Client: The target is a bacterial helix-turn-helix domain-containing protein, with this sequence: MPDPYRIPPPEHVDDAFAAVVALRRLADRLERATVARALADGWTWERIAQALGVSRQAAHKRHARHTPPFRSRRPS

The starting minibinder is: MSEEDAEDARDLMTALSRLYLSGALSKEGLAGIMSLVAGMLDNEAALVSSEEERRSPIELKEAILRGYREFMRRVDEAERRAGQ

Folding the sequences together gives this model.
Amino acid sequence: MPDPYRIPPPEHVDDAFAAVVALRRLADRLERATVARALADGWTWERIAQALGVSRQAAHKRHARHTPPFRSRRPS
Amino acid sequence: MSEEDAEDARDLMTALSRLYLSGALSKEGLAGIMSLVAGMLDNEAALVSSEEERRSPIELKEAILRGYREFMRRVDEAERRAGQ
Repeated sequence: MPDPYRIPPPEHVDDAFAAVVALRRLADRLERATVARALADGWTWERIAQALGVSRQAAHKRHARHTPPFRSRRPS
Repeated sequence: MSEEDAEDARDLMTALSRLYLSGALSKEGLAGIMSLVAGMLDNEAALVSSEEERRSPIELKEAILRGYREFMRRVDEAERRAGQ
């Protein structure tokens, strides 16, 4: 355990950024699992994007390599 | 649990413990983050379709919570010694 100094010197901002990065990594793993499940359940990319609060293009770009390809095809 | 996941668990607890000790994160705030993290990993486990896939989020959750409990035990001991 660190000693009883309660406020470390100027690295406080560094620790906050480290926490943000670590929390983002955990959120990313849940997001990947959730998107994979939504696609398996028949969700469209539009519905997934709306649920994530991002554009359809952003959702697809971020997750396309983790999703079944048949959901991104349209016969024409 | 993958080695990358184990590293993420250690990184999270290291960063959060430093924020708590610096005063930037309250004891209540830390507990709230731990509750959210545990819930996120439970949700992942419920979402995946195979027992093999469930093992990763369950093991990661257990590792994170074990580190949190150990950290808080040390904090409580230090506070008792200091009369706080």

Consultant: All structures and binding outcomes here come from computed models of the complex, not from measurement.

Client: What does A15P do in the binder's first helix?

Consultant: It is predicted to be highly advantageous. The starting design has no reliable placement on the target, whereas Pro15 rests against the target's Asp15, Ala18 and Ala19. Its compact ring may suit the shallow surface those alanines offer. This mutant becomes the running best.

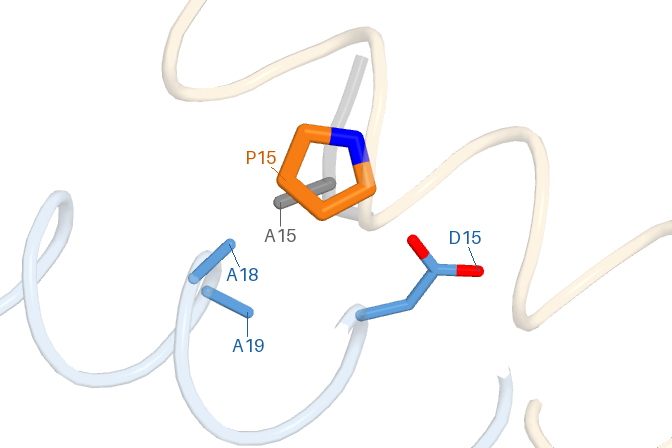
A15P beside the target's Asp15, Ala18 and Ala19, with the old side chain gray, the new one orange and target residues blue. Here and below, any dashes link polar atoms that lie close in one sampled model; the description keeps to bonds found in a majority of the models.

Client: And P57D, in the third helix?

Consultant: Predicted binding is much weaker. Pro57 only grazes the target's Arg29, and with aspartate the complex becomes uncertain. An acid might seem a natural partner for arginine, so the contacts don't explain this.

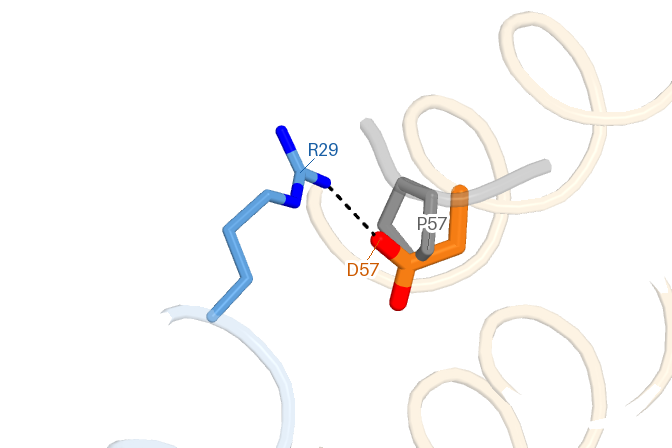
P57D near the target's Arg29.

Client: What about M40F with E44Q, in the second helix?

Consultant: The pair is predicted to be very damaging. Met40 lies against the target's Leu26, Ala27 and Leu30, and Glu44 forms a salt bridge with its Arg29. The mutant has no dependable binding mode. Either the rigid ring or the lost charge could be responsible.

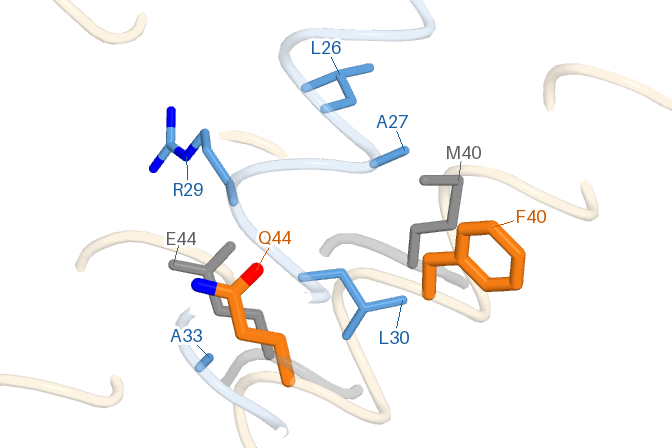
M40F and E44Q with the target's Leu26, Ala27, Arg29, Leu30 and Ala33.

Client: How do S22G and M40Q fare together?

Consultant: They are predicted to be strongly deleterious. Ser22 hydrogen-bonds to the target's His12, while Gly22 merely brushes its Ile7. Gln40 keeps the target's Leu30 but loses Leu26 and Ala27, perhaps being too polar for that patch. The binder's Leu19 gains contact with His12, evidently without compensating.

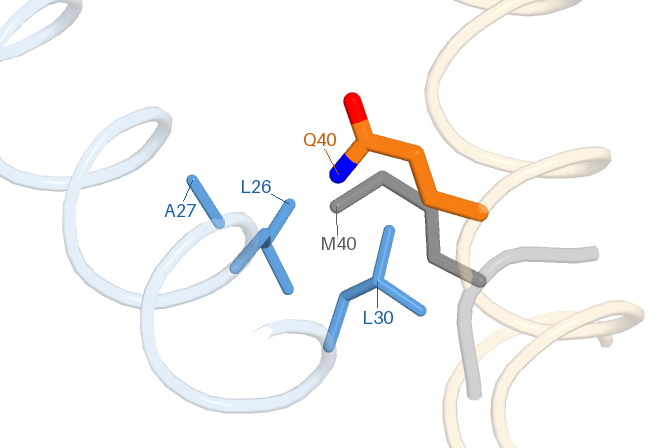
M40Q with the target's Leu26, Ala27 and Leu30.

Client: Suppose we combine L41W and E44K?

Consultant: Expect far weaker binding. Leu41 and Glu44 both touch the target's Arg29, and the mutant finds no convincing position. Tryptophan adds bulk and lysine puts like charges together, but this mutant cannot separate those effects.

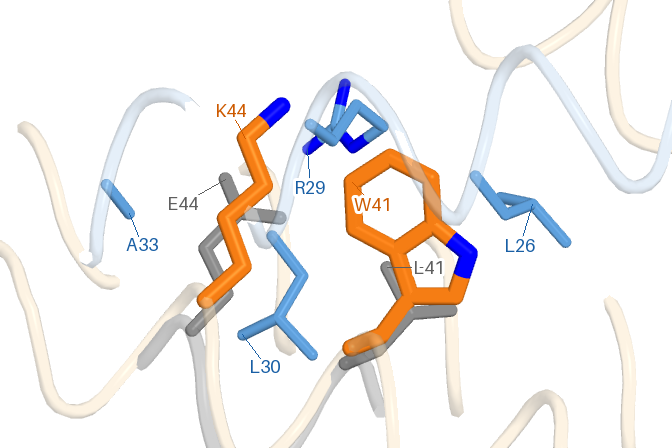
L41W and E44K laid onto the earlier pose, with the target's Leu26, Arg29, Leu30 and Ala33.

Client: And E44R alone?

Consultant: That is predicted to be very harmful, leaving no trustworthy complex. Glu44's salt bridge partner, the target's Arg29, would now face another positive charge. As a lone change, it suggests that the acid matters here.

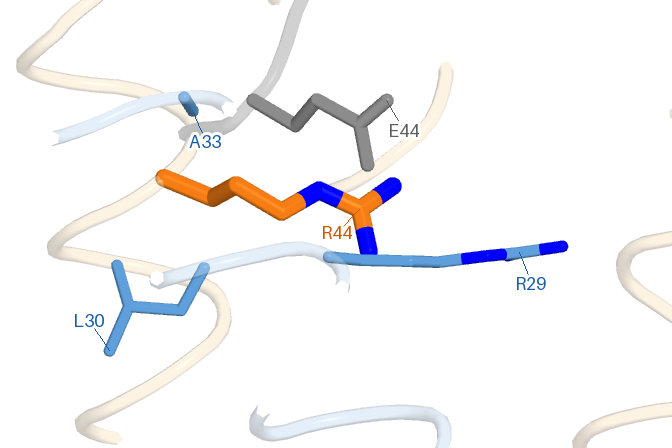
E44R with the target's Arg29, Leu30 and Ala33.

Client: What happens with L47G?

Consultant: Predicted binding falls sharply. Leu47, in the second helix, covers the target's Ala33, Thr34 and Arg37, and with glycine the placement is unresolved. Glycine offers no side chain to bury and may also loosen the helix.

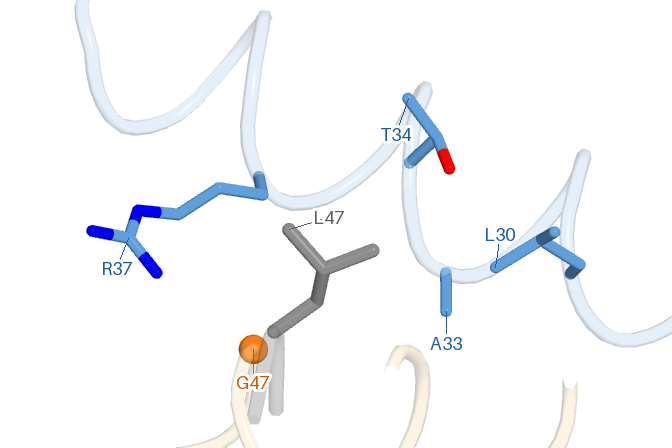
L47G laid onto the earlier pose, with the target's Leu30, Ala33, Thr34 and Arg37.

Client: How about R18K, in the first helix?

Consultant: It is predicted to be neutral. Arg18 forms a salt bridge with the target's Asp15, while Lys18 keeps the contact without the bridge. That pairing seems dispensable, at least with a positive charge still nearby. The running best keeps arginine.

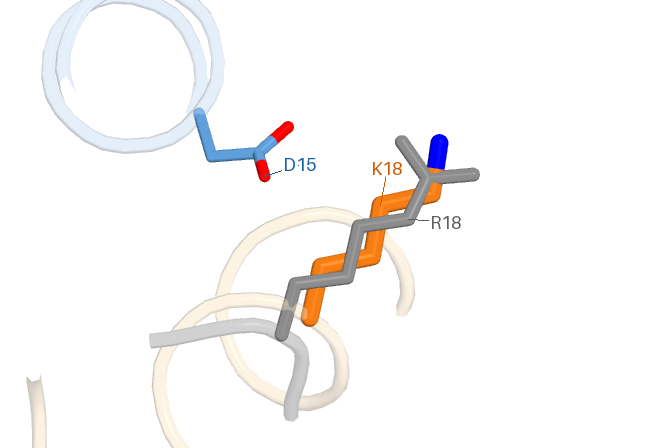
R18K beside the target's Asp15.

Client: What does D8L do?

Consultant: This change is predicted to be beneficial. Asp8 hardly reaches the target's Arg25, but Leu8 nestles against Ala22, Arg25 and Leu26, a surface that probably favors a hydrocarbon. The binder's Asp5 also gains a salt bridge to the target's Arg29, and its Leu41 reaches Leu26. D8L joins A15P in the running best.

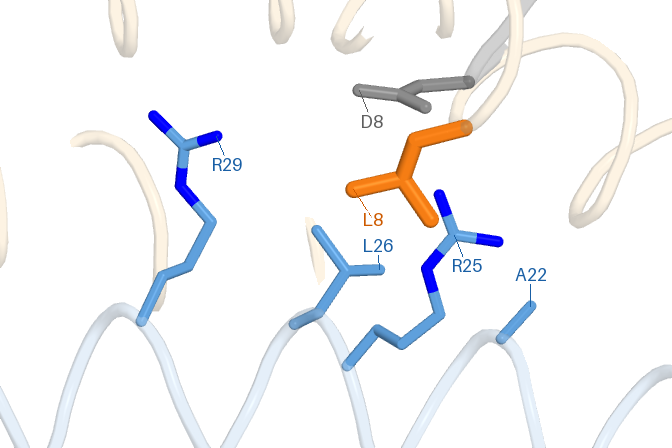
D8L, with the old binder laid onto the new pose, beside the target's Ala22, Arg25, Leu26 and Arg29.

Client: And L41W by itself on that design?

Consultant: It is predicted to be severely damaging. Leu41 sits against the target's Leu26 and Arg29, and tryptophan leaves no credible arrangement. The large ring probably doesn't fit, even with Glu44 intact.

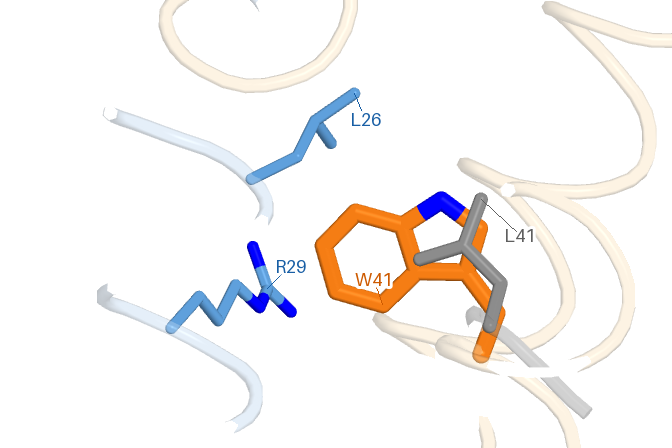
L41W with the target's Leu26 and Arg29.

Client: What about L8F?

Consultant: Predicted binding is far weaker. Phe8 retains the target's Arg25 and Leu26 but loses Ala22. The binder's Leu12 also parts from Leu26, and its Leu41 from Arg29. The ring may wedge the helices apart, so shape seems to matter as well as hydrophobicity.

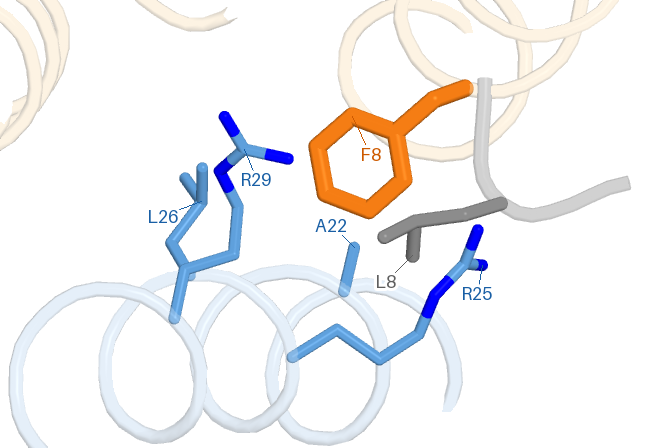
L8F with the target's Ala22, Arg25, Leu26 and Arg29.

Client: How does E4D with S56W turn out?

Consultant: The combination is predicted to be harmful. Either acid at position 4 just skims the target's Arg25. In the third helix, Trp56 trades serine's hydrogen bond to the target's Arg29 for packing against Arg29 and Leu30. The binder's Glu44 gains Leu30 and a salt bridge to Arg37, but its Leu12 and Met40 lose Leu26, and Met40 loses Ala27. Those hydrophobic losses may outweigh the gains.

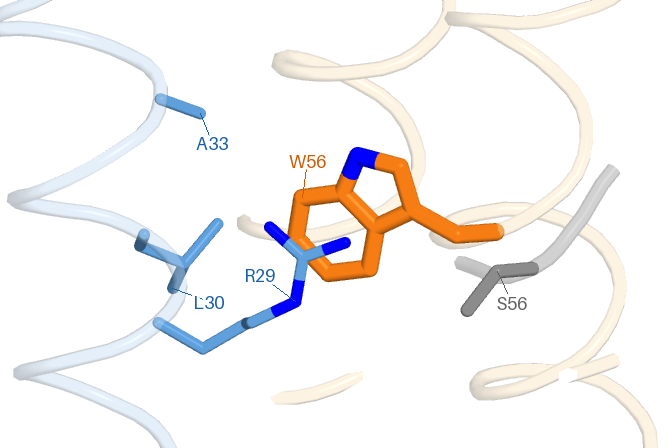
S56W with the target's Arg29, Leu30 and Ala33.

Client: And L41N with L47M?

Consultant: Together they are predicted to be highly deleterious. Polar Asn41 loses the target's Arg29 and scarcely meets Leu26, which the binder's Leu12 also leaves. Met47 still covers the target's Ala33, Thr34 and Arg37, but lacks the backbone hydrogen bond that Leu47 makes to Arg37 in the running best. Either change could contribute.

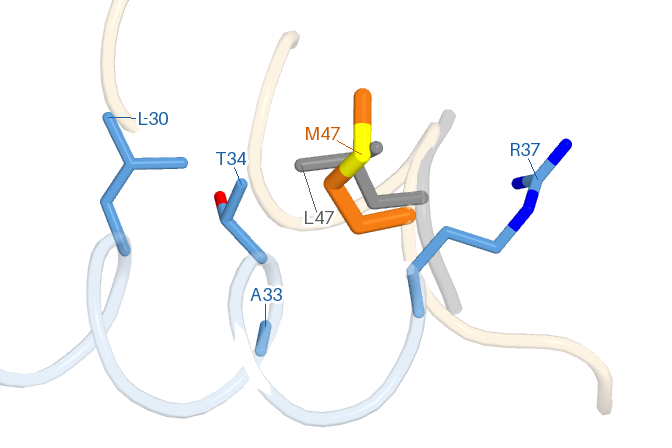
L47M with the target's Leu30, Ala33, Thr34 and Arg37.

Client: What about N43L with P57A?

Consultant: This mutant is predicted to be helpful. Asn43 only brushes the target's Leu30, whereas Leu43 settles against it. Ala57, like proline, stays at the fringe of the target's Arg29. The leucine pairing is a plausible cause, but alanine could also steady the third helix, and neither change is isolated. Both enter the running best.

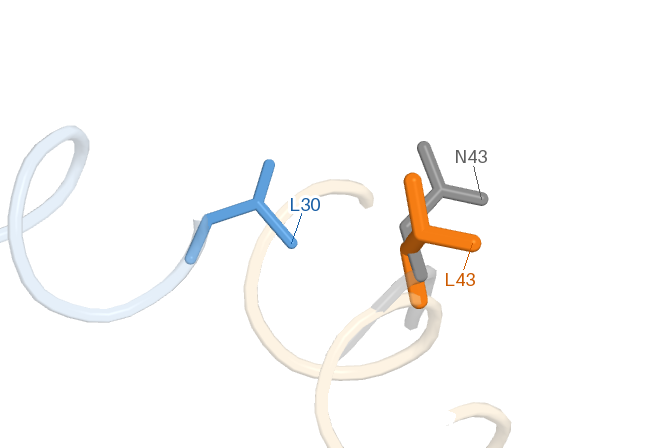
N43L beside the target's Leu30.

Client: What does D11W do in the first helix?

Consultant: Predicted binding is weaker. Asp11 forms a salt bridge with the target's Arg25, while Trp11 makes only glancing contact with Ala22 and Arg25. It appears to give up a charge pair for little packing.

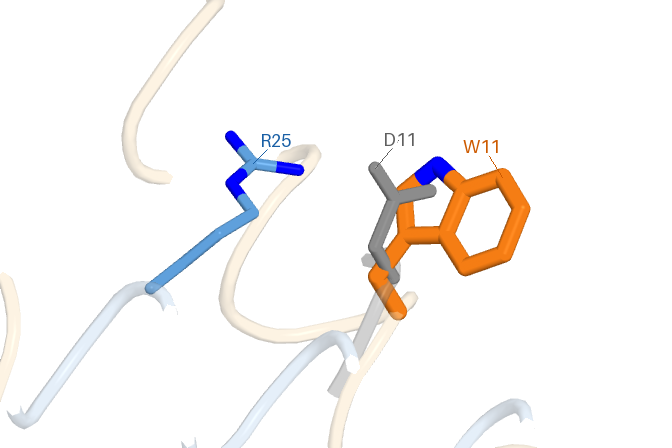
D11W beside the target's Arg25.

Client: And E4K with E44Y?

Consultant: They are predicted to be very damaging. Lys4 loses glutamate's faint contact with the target's Arg25. Tyr44 spreads over the target's Arg29, Leu30 and Ala33 but cannot form the salt bridge. The binder's Leu16 gains Ala19, yet its Leu12 loses Leu26, Leu60 loses Arg29, and Leu47 loses its hydrogen bond to Arg37. This fits a need for Glu44, though Lys4 may share the blame.

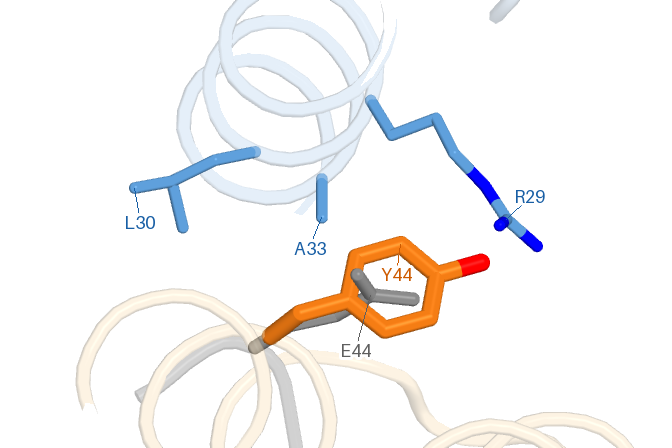
E44Y with the target's Arg29, Leu30 and Ala33.

Client: How does L12V fare?

Consultant: It is predicted to be tolerated. Leu12 touches the target's Ala22, Leu23 and Leu26, and the shorter valine keeps only Leu26. The binder's Leu8 loses Ala22 while its Leu16 gains Ala19. Keeping Leu26 covered may be what counts. Leucine stays.

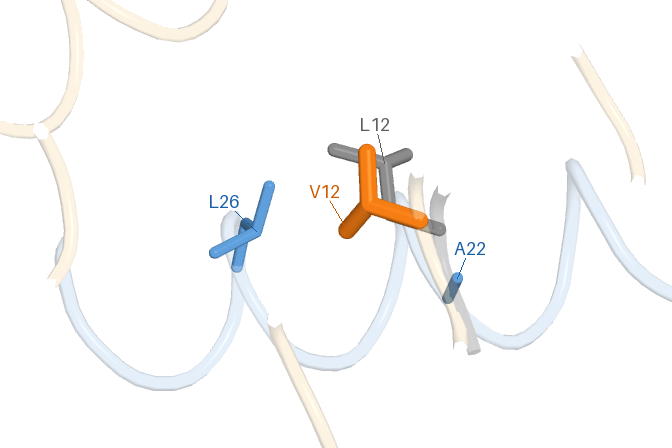
L12V, with the old binder laid onto the new pose, beside the target's Ala22 and Leu26.

Client: What about E7Q?

Consultant: Predicted binding is essentially unchanged. Glu7, in the first helix, has no lasting target contact, and Gln7 only skims the target's Arg25, probably too lightly to matter. It is not carried forward.

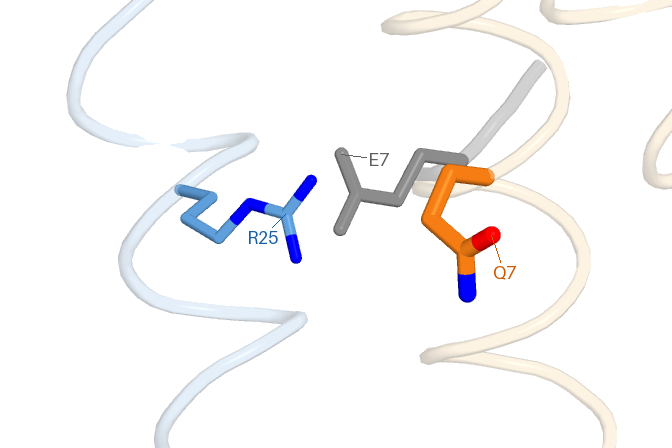
E7Q near the target's Arg25.

Client: And E53Q?

Consultant: It is predicted to be harmless, with no gain. Neither side chain at this third-helix position engages the target steadily, so the running best stands.

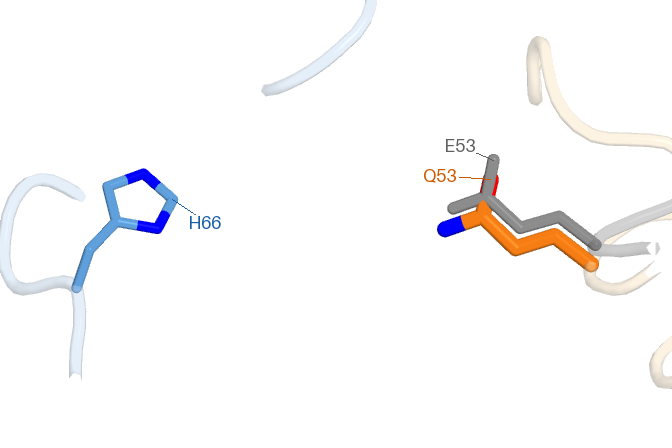
E53Q shown with the target's His66.

Client: Which design is best overall?

Consultant: The one carrying D8L, A15P, N43L and P57A. Its predicted binding is far stronger than the start's, with a confidently modelled interface: MSEEDAELARDLMTPLSRLYLSGALSKEGLAGIMSLVAGMLDLEAALVSSEEERRSAIELKEAILRGYREFMRRVDEAERRAGQ

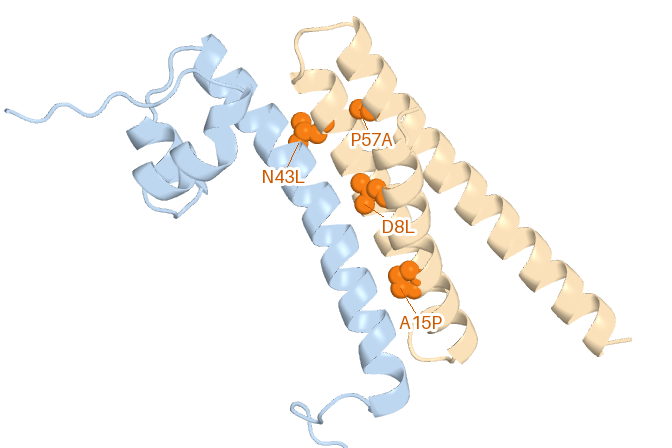
The final complex, with the target pale blue, the binder pale orange and the changed side chains as orange spheres.

Client: What does this target want from a binder?

Consultant: The predictions favor aliphatic side chains along its helical face from His12 to Arg37. The binder's Pro15 fits by the target's Ala18 and Ala19. Its Leu8, Leu12, Val37, Met40 and Leu41 surround the target's Leu26, with valine acceptable at 12. Its Leu43 meets Leu30, and Leu47 lies by Thr34 and Arg37.

They also favor acids facing the target's arginines: the binder's Glu44 and Asp5 at Arg29, and Asp11 at Arg25. Binder positions 7 and 53 accept glutamine, and 18 accepts lysine.

The models argue against aromatic rings at binder positions 8, 11 and 41, a positive charge at 44, glycine at 47 and aspartate at 57. Polar side chains at 40 and 41 also look unfavorable, though that evidence comes only from paired changes.